# A minibinder against a Chitinophagales response regulator

A helical phenylalanine, ringed by binder side chains, marked the binding site on this target, a response regulator transcription factor from a Chitinophagales bacterium. Every structure and binding outcome here was computed rather than measured.

Target sequence: METPIKVLVFDDNKRIRDSLEILFTSHTGFEWLGSYMNASEATDQVEIHSPDVVLMDIEMPGINGIEATQDIKREHPEQAIIMLTTFDDDEKVFDAICAGASGYVLKSRPLTDLIDAVKDVHMGGVPMTPSIARKMLDLFKQKNAPLKAEEFELTYREKEVLKHLVNGSSYKMIADNLKVSYETVHSHIKNIYKKLHVNSVSAAVSTALRHRL

Starting binder: MSLADELMEYLREAADRGAERLSPEARELFYATADRIEAAERAGRHLSDREVFQILKQLLYFQVLLERAETEGDPEFFRREAREAARRVLRAI

The predicted pose of the binder on its target:
């Protein structure tokens, strides 16, 4: 590589910052731009340094690495950012990636592995393990899972009205059974339609049966 | 089955479920992504776990941007960024 990869680091641990400086200054193909102990000015510092790759610690006092990543990506949407963390099951890691981070690396791995990770990200790759890919697929499925009954947020009265609709009751019969006015039943049904995201009785009944409401 | 196959099948399943959870834009992207994965497989290209991770990252980012467009003060910015994230999904395949 003729042009060195410019690296900037944010990590509150001085030993890590010092180790990364030694790592990236002792290997050819990199330009060490420096390190910061917090991310409070990270967007300005990225603008000043114009790094190719940012290494960002997730857990820092003040602005954490997820917030910093969001801030940087708002101003520099193309900025490659690798998140560094000491723990592999932190769901915050996936929030940071969804905020625009390029990849995720565990500090429990030897720091020398970051040489390849930075090269991979600079060339548009993603440093990851197969378990991370599986975990990401599982999170994607969870985010797009069918709504559960509790998530529709139907009130107790709305559930009673819906149950009667499923049983084929007319609005009048529902009003009589629940001892409320016809207008009250109509209002509940309007709210049920809104909460179930439907526009007809048949769709409301279908949704109720599918989700066991 | 591979992660790519599992993602392809899930994308179609989620898109088929329809409007309860997905905007039209997301449903369209899910179908398009599944179709591109299938086309790649038919051409003999098997997506690696790394490629699947990249696609998932952009899909999640796309959905987050659409949600922010509904809740934040600059919806045009977030919708524009969501369209770009969608293009990145398809270019990754």
């Amino acid at each position: 590589m003729e042009t060195p990869i410019k690296v900037l680091v944010f990590d509150d641990n001085k030993r890590i910052r010092d180790s990364l400086e030694i790592l990236f200054t002792s290997h050819t193909g990199f330009e060490w731009l420096g390190s910061y102990m917090n991310a409070s000015e990270a967007t300005d510092q990225v603008e000043i340094h114009s790094p190719d790759v940012v290494l960002m610690d997730i857990e820092m006092p003040g602005i954490n690495g997820i917030e910093a990543t969001q801030d940087i990506k708002r101003e520099h949407p193309e900025q490659a950012i690798i998140m560094l963390t000491t723990f592999d099951d932190d769901e915050k890691v996936f929030d940071a990636i969804c905020a625009g981070a390029s990849g995720y690396v565990l500090k429990s791995r030897p720091l020398t592995d970051l040489i390849d990770a930075v090269k991979d990200v600079h060339m548009g790759g993603v440093p990851m393990t197969p378990s991370i890919a599986r975990k990401m697929l599982d999170l994607f499925k969870q985010k797009n899972a069918p709504l559960k009954a509790e998530e529709f947020e139907l009130t107790y009265r709305e559930k009673e009205v819906l149950k009667h609709l499923v049983n084929g009751s007319s609005y009048k019969m529902i009003a009589d059974n629940l001892k409320v006015s016809y207008e009250t039943v109509h209002s509940h049904i309007k709210n049920i339609y809104k909460k179930l995201h439907v526009n007809s009785v048949s769709a409301a009944v279908s949704t109720a049966l599918r989700h066991r409401l | 089955m591979s992660l790519a196959d599992e993602l392809m099948e899930y994308l179609r399943e989620a898109a088929d479920r329809g409007a309860e959870r997905l905007s039209p834009e997301a449903r369209e992207l899910f179908y398009a992504t599944a179709d591109r994965i299938e086309a790649a497989e038919r051409a003999g290209r098997h997506l690696s776990d790394r490629e699947v991770f990249q696609i998932l990252k952009q899909l999640l980012y796309f959905q987050v941007l659409l949600e922010r467009a509904e809740t934040e003060g600059d919806p045009e910015f977030f919708r524009r960024e969501a369209r770009e994230a969608a293009r990145r999904v398809l270019r990754a395949i």

That phenylalanine was target F140. The four-helix starting binder served as the current lead until a variant outranked it.

## Trial 1: L59Y + E81K

Binder L59, in helix 3, rested against target F140, while E81, in helix 4, grazed target P77. With these edits made, the binder was predicted to bind worse, and both were dropped. Y59 still met F140, but K81 had no steady partner and binder L60 lost its F140 contact. The larger ring may have crowded its neighbour, though neither edit was tested alone.

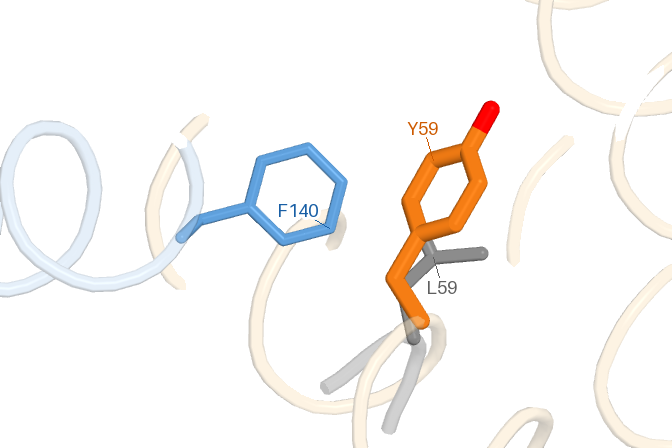
L59Y beside target F140, with the old side chain gray, the new one orange and the target's residues blue. Each close-up shows one of several predicted models, with close polar atoms joined by dashes; the text goes by what most predictions agree on, which may be fewer bonds.

## Trial 2: E67D + R68I

In binder helix 3, E67 formed a salt bridge with target K143, and R68 lay near the like-charged target R74. Once the pair was introduced, the modelled interaction weakened sharply, and it was discarded. The variant could not be placed reliably, so a shortened reach toward K143 remained only a guess at the cause.

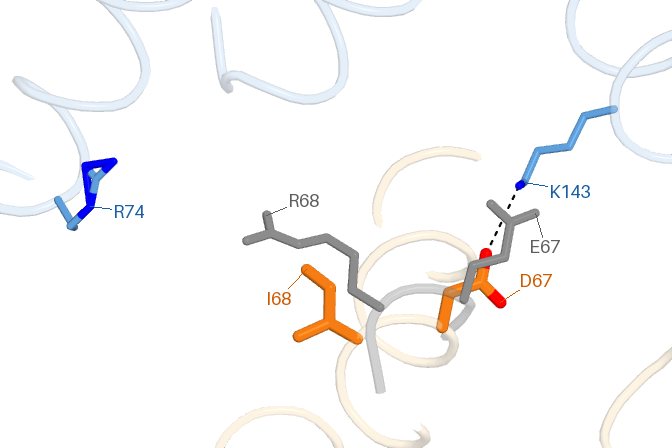
E67D + R68I with target R74 and K143.

## Trial 3: E20N

Binder loop residue E20 paired with target R210 and hydrogen-bonded to target H211. After this edit, predicted affinity held about steady, and the current lead stayed. N20 only brushed the target, while binder A19 gained a backbone hydrogen bond with target L147, which perhaps offset the lost bonds.

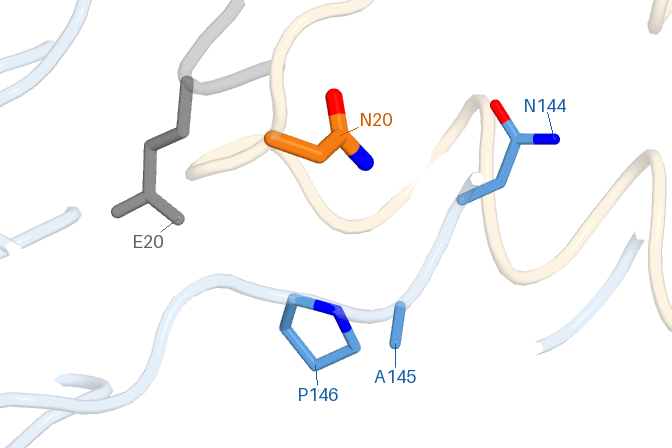
E20N near target N144, A145 and P146, with the old binder laid onto the new pose.

## Trial 4: E6R + L60N

Binder E6, in helix 1, bridged to target R134 and K141; L60, in helix 3, lay against target M136 and F140. Predicted binding trailed far behind that of the current lead, which was retained. No trustworthy pose emerged. Charge repulsion and a polar amide in a hydrophobic patch were both plausible causes.

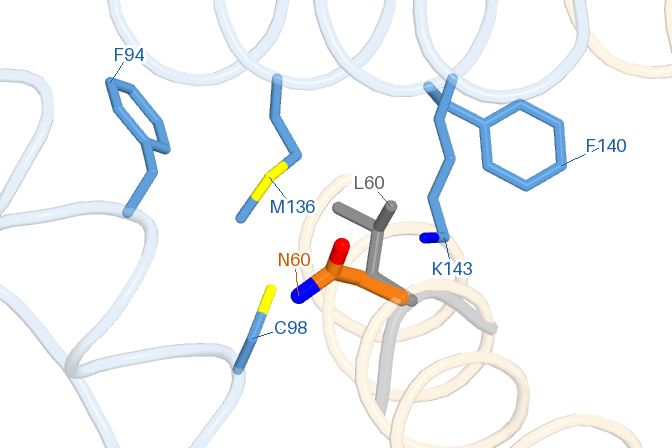
L60N near target F94, M136 and F140, with the variant laid onto the earlier design's pose.

## Trial 5: F30L + Y61R

Binder F30, in helix 2, contacted target F140 and N144, while Y61, in helix 3, skimmed target C98, A99 and G100. The pair appeared to impair predicted binding and was set aside. R61 settled against G100, but L30 scarcely reached F140, suggesting that lost aromatic packing contributed.

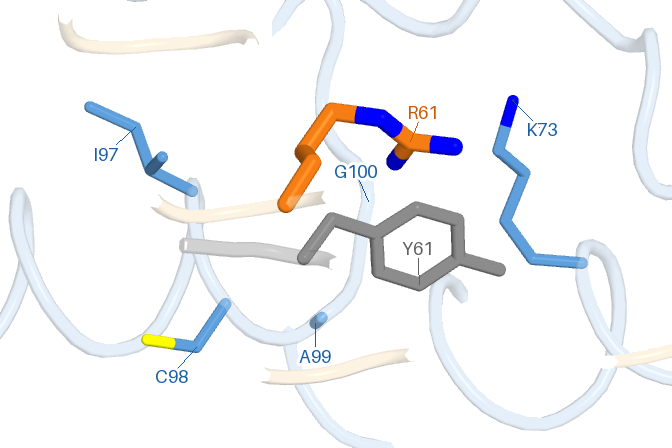
Y61R with target C98, A99 and G100.

## Trial 6: E6P + R17K

In binder helix 1, E6 paired with target R134 and K141, while R17 bonded to the target N144 backbone and touched P146. Incorporating both edits was expected to reduce affinity greatly, so neither was kept. The pose was too uncertain to read. Proline removed a negative charge and may also have distorted the helix.

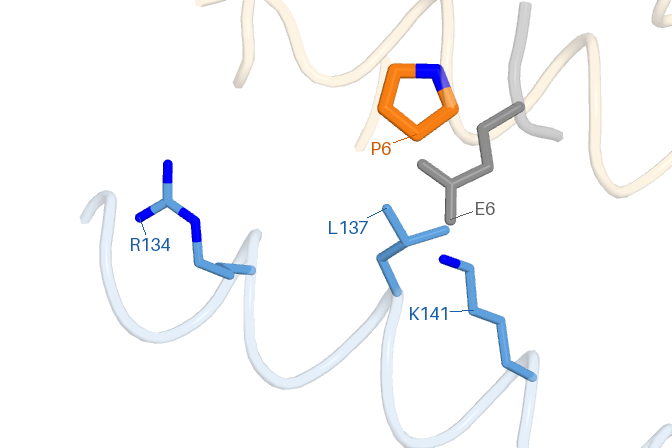
E6P with target R134, L137 and K141.

## Trial 7: L60I

Binder L60 sat against target M136 and F140. With isoleucine in its place, the binder was predicted to bind far better and became the current lead. I60 kept those contacts and added target F94 and I97. Branching closer to the backbone probably fitted this hydrophobic patch more closely, without extra bulk.

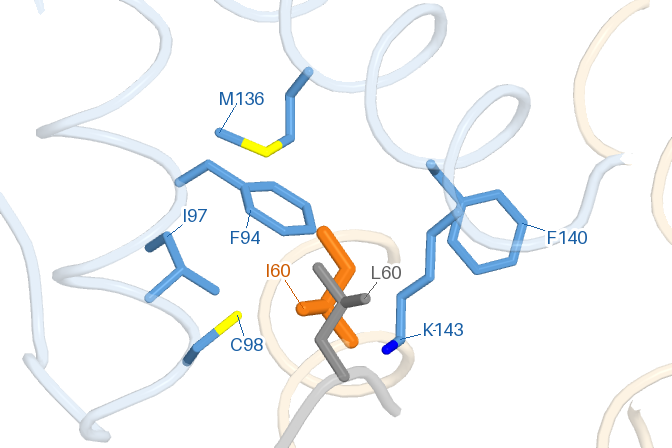
L60I among target F94, I97, M136 and F140.

## Trial 8: E20D

Binder E20 still engaged target R210 and H211. Once aspartate was introduced, the computed interaction weakened, and the edit was dropped. D20 lost both partners, and binder R21 lost a salt bridge to target E151. Charge alone seemed insufficient. The similarly short asparagine had been tolerated in the earlier design, possibly thanks to a compensating backbone bond not gained here.

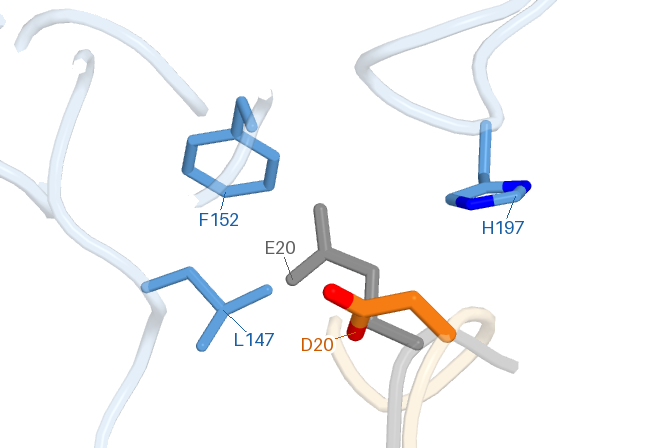
E20D near target L147, F152 and H197, with the old binder laid onto the new pose.

## Trial 9: Y10F

Binder Y10, in helix 1, lay along target F140, K141 and N144, hydrogen-bonding to the K141 and N144 backbones. After this edit, predicted affinity fell steeply, so tyrosine stayed. F10 preserved the packing but not the bonds, and binder E6, R17 and E20 also lost contacts. The hydroxyl likely helped position this side of the binder.

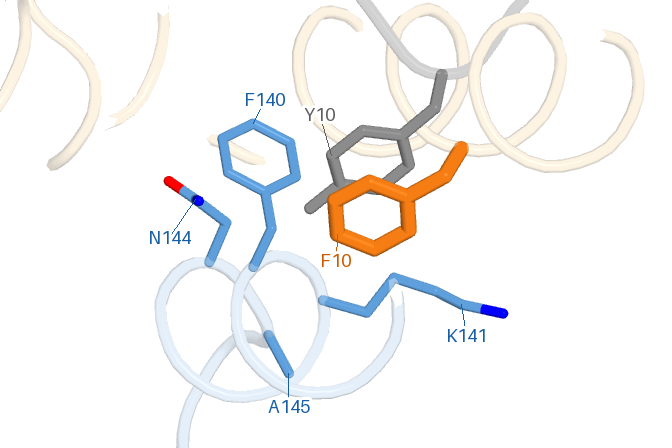
Y10F with target F140, K141 and N144.

## Trial 10: Q54L + F77L

Binder Q54, in helix 3, touched target V126, and F77, in helix 4, leaned on target R74. Modelled binding fell far short of the current lead's, and the pair was discarded. L54 still met V126, but L77 hardly reached R74, and distant contacts from binder E6, R17 and E20 disappeared. Either edit might have shifted the binder's seating.

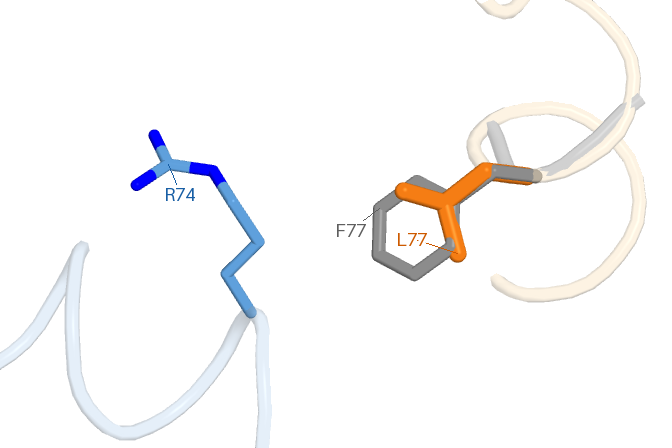
F77L near target R74, with the old binder laid onto the new pose.

## Trial 11: R21N

Binder loop residue R21 bonded to the target backbone at K143 and A145, touched L147 and paired with E151. The edit appeared to impair predicted binding severely and was not kept. N21 only grazed A145 and L147, presumably lacking the length and charge to replace arginine.

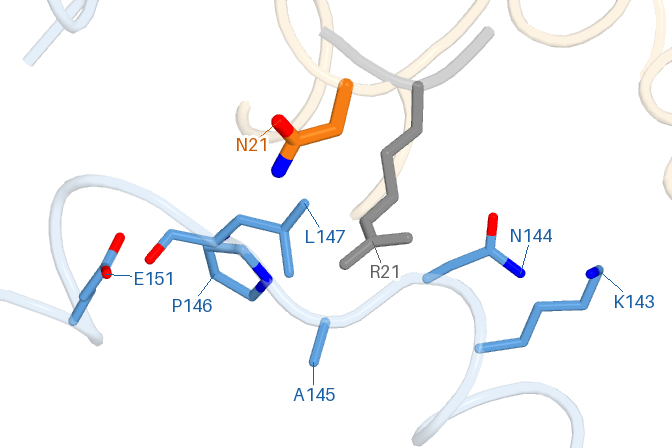
R21N with target K143, A145, L147 and E151.

## Trial 12: E20S + R88S

Binder E20 engaged target R210 and H211, while R88, in helix 4, paired with target E78. Incorporating the serines was expected to reduce affinity, and the current lead stood. Neither found a stable partner, so the loss of either salt bridge could have contributed.

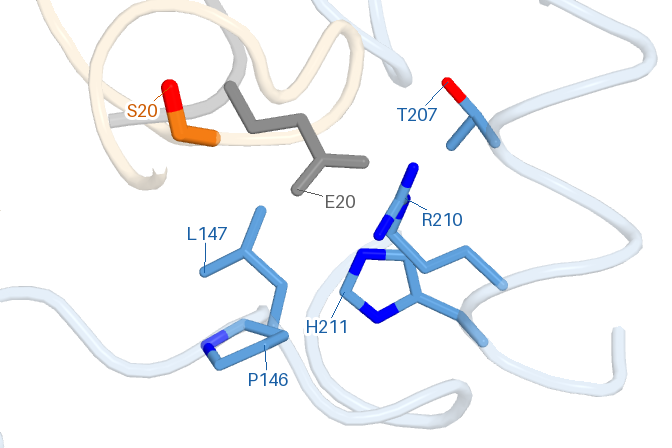
E20S with target T207, R210 and H211.

## Trial 13: Y10F + K57H

Binder Y10 bonded to the target K141 and N144 backbones; K57, in helix 3, touched target I97, S102 and V126. With both edits made, the binder was predicted to bind about equally well, and neither was adopted. F10 again lacked the hydrogen bonds, while H57 kept I97 and V126 and bonded to the target A101 backbone. Since Y10F alone had been very costly, K57H apparently compensated, perhaps through that new bond.

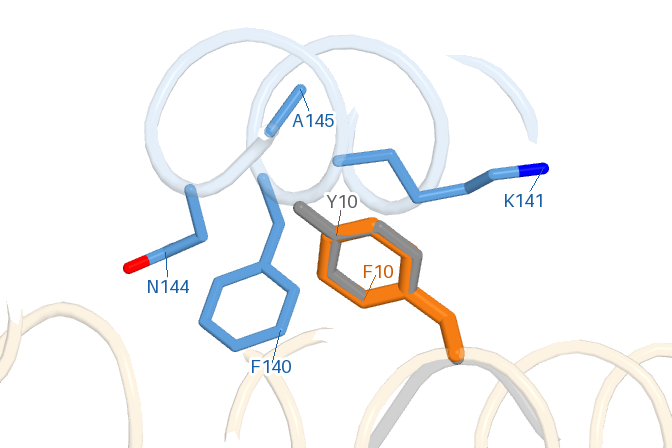
Y10F with target F140, K141, N144 and A145.

## Trial 14: L3D + R50M

Binder L3, in helix 1, contacted target A133 and R134; R50, in helix 3, paired with target D120 and bonded to the V126 backbone. Once these edits were introduced, the modelled interaction weakened greatly, and both were dropped. D3 gained a salt bridge to R134, but M50 made only glancing contacts and binder E20 lost its partners. The new bridge probably could not repay those losses.

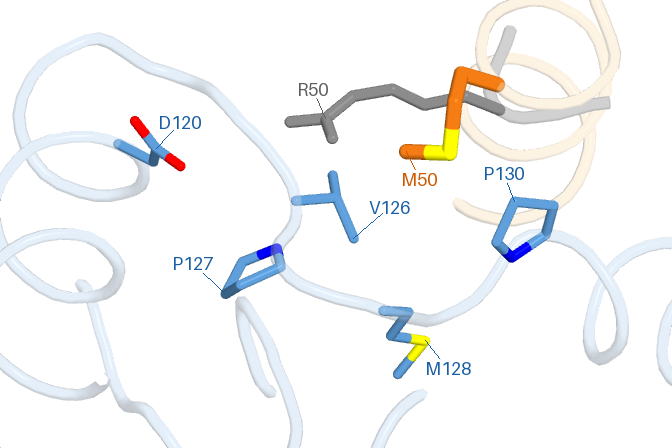
R50M with target D120, V126 and M128.

## Trial 15: A19N + E81Q

Binder loop residue A19 brushed target H197, while binder E81 rested on target P77 near the like-charged target E78. After these edits, predicted affinity rose, and the variant became the current lead. N19 bonded to the target N144 backbone, which binder Y10 and R17 ceased to do. Q81 kept P77 without the charge conflict, and binder I60 lost target M136. The new bond, the relieved repulsion or both may have accounted for the gain.

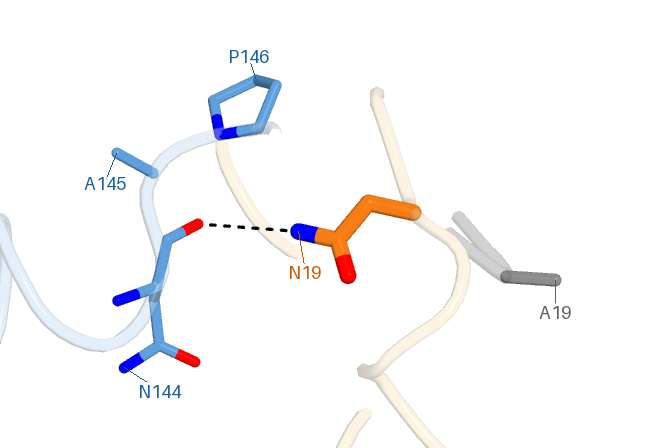
A19N near target N144, A145 and P146, with the old binder laid onto the new pose.

## Trial 16: R17V + F77Y

Binder R17 now only skimmed target N144 and P146, while binder F77 lay against target R74 and P77. Predicted binding trailed that of the current lead, which was retained. V17 had no lasting contact, and Y77 bonded to the target K73 and R74 backbones but left P77. Binder R21 and K57 lost their bonds to the target backbone, which may have outweighed the bonds gained.

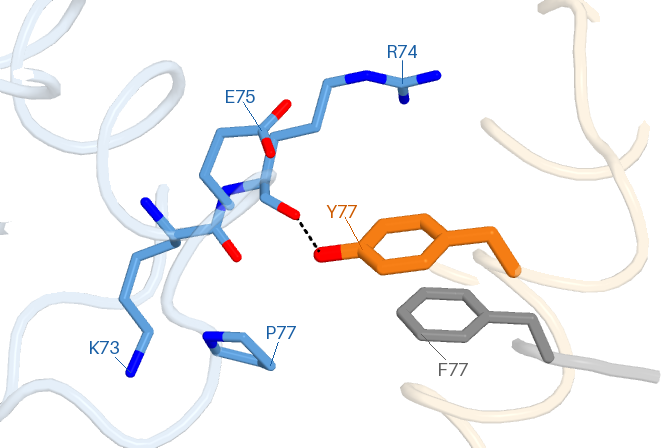
F77Y with target K73, R74 and P77.

## The final design and what the target favored

The best design carried A19N + L60I + E81Q and was predicted to bind far better than the start.

Final binder: MSLADELMEYLREAADRGNERLSPEARELFYATADRIEAAERAGRHLSDREVFQILKQLIYFQVLLERAETEGDPEFFRRQAREAARRVLRAI

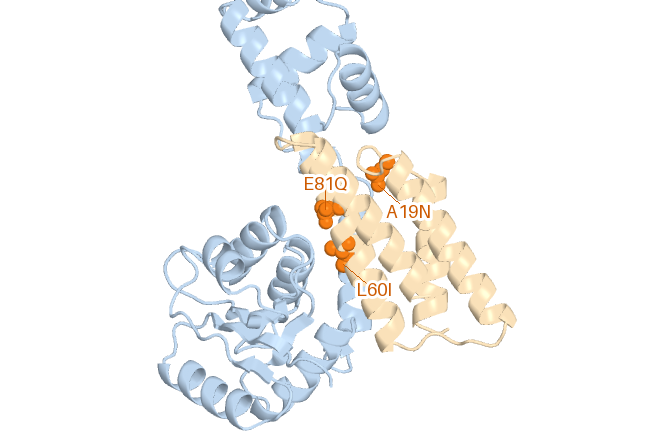
The final complex, with the target pale blue, the binder pale orange and the A19N + L60I + E81Q side chains as orange spheres.

The predictions favored a hydrophobic centre. Binder L7, Y10, L11, F30, L56 and L59 surrounded target F140, and binder F53 covered the patch around target I97 and M136. Isoleucine at binder position 60, reaching target F94 and I97, gave the only gain from a lone edit.

Around that centre, they favored polar side chains able to reach the target backbone: tyrosine at binder position 10, whose hydroxyl was dispensable alongside H57, and arginine at 21. The best design also retained glutamates at 6, 20 and 67 facing basic target residues, and arginine at 50 facing target D120. Neutral amides at 19 and 81 were favored as a pair.

The predictions argued against shortening binder R21 or putting aspartate at 20. Less certainly, because those edits came in pairs, they disfavored shrinking binder F30 or F77, enlarging L59, making position 60 polar, or giving up the peripheral salt bridges.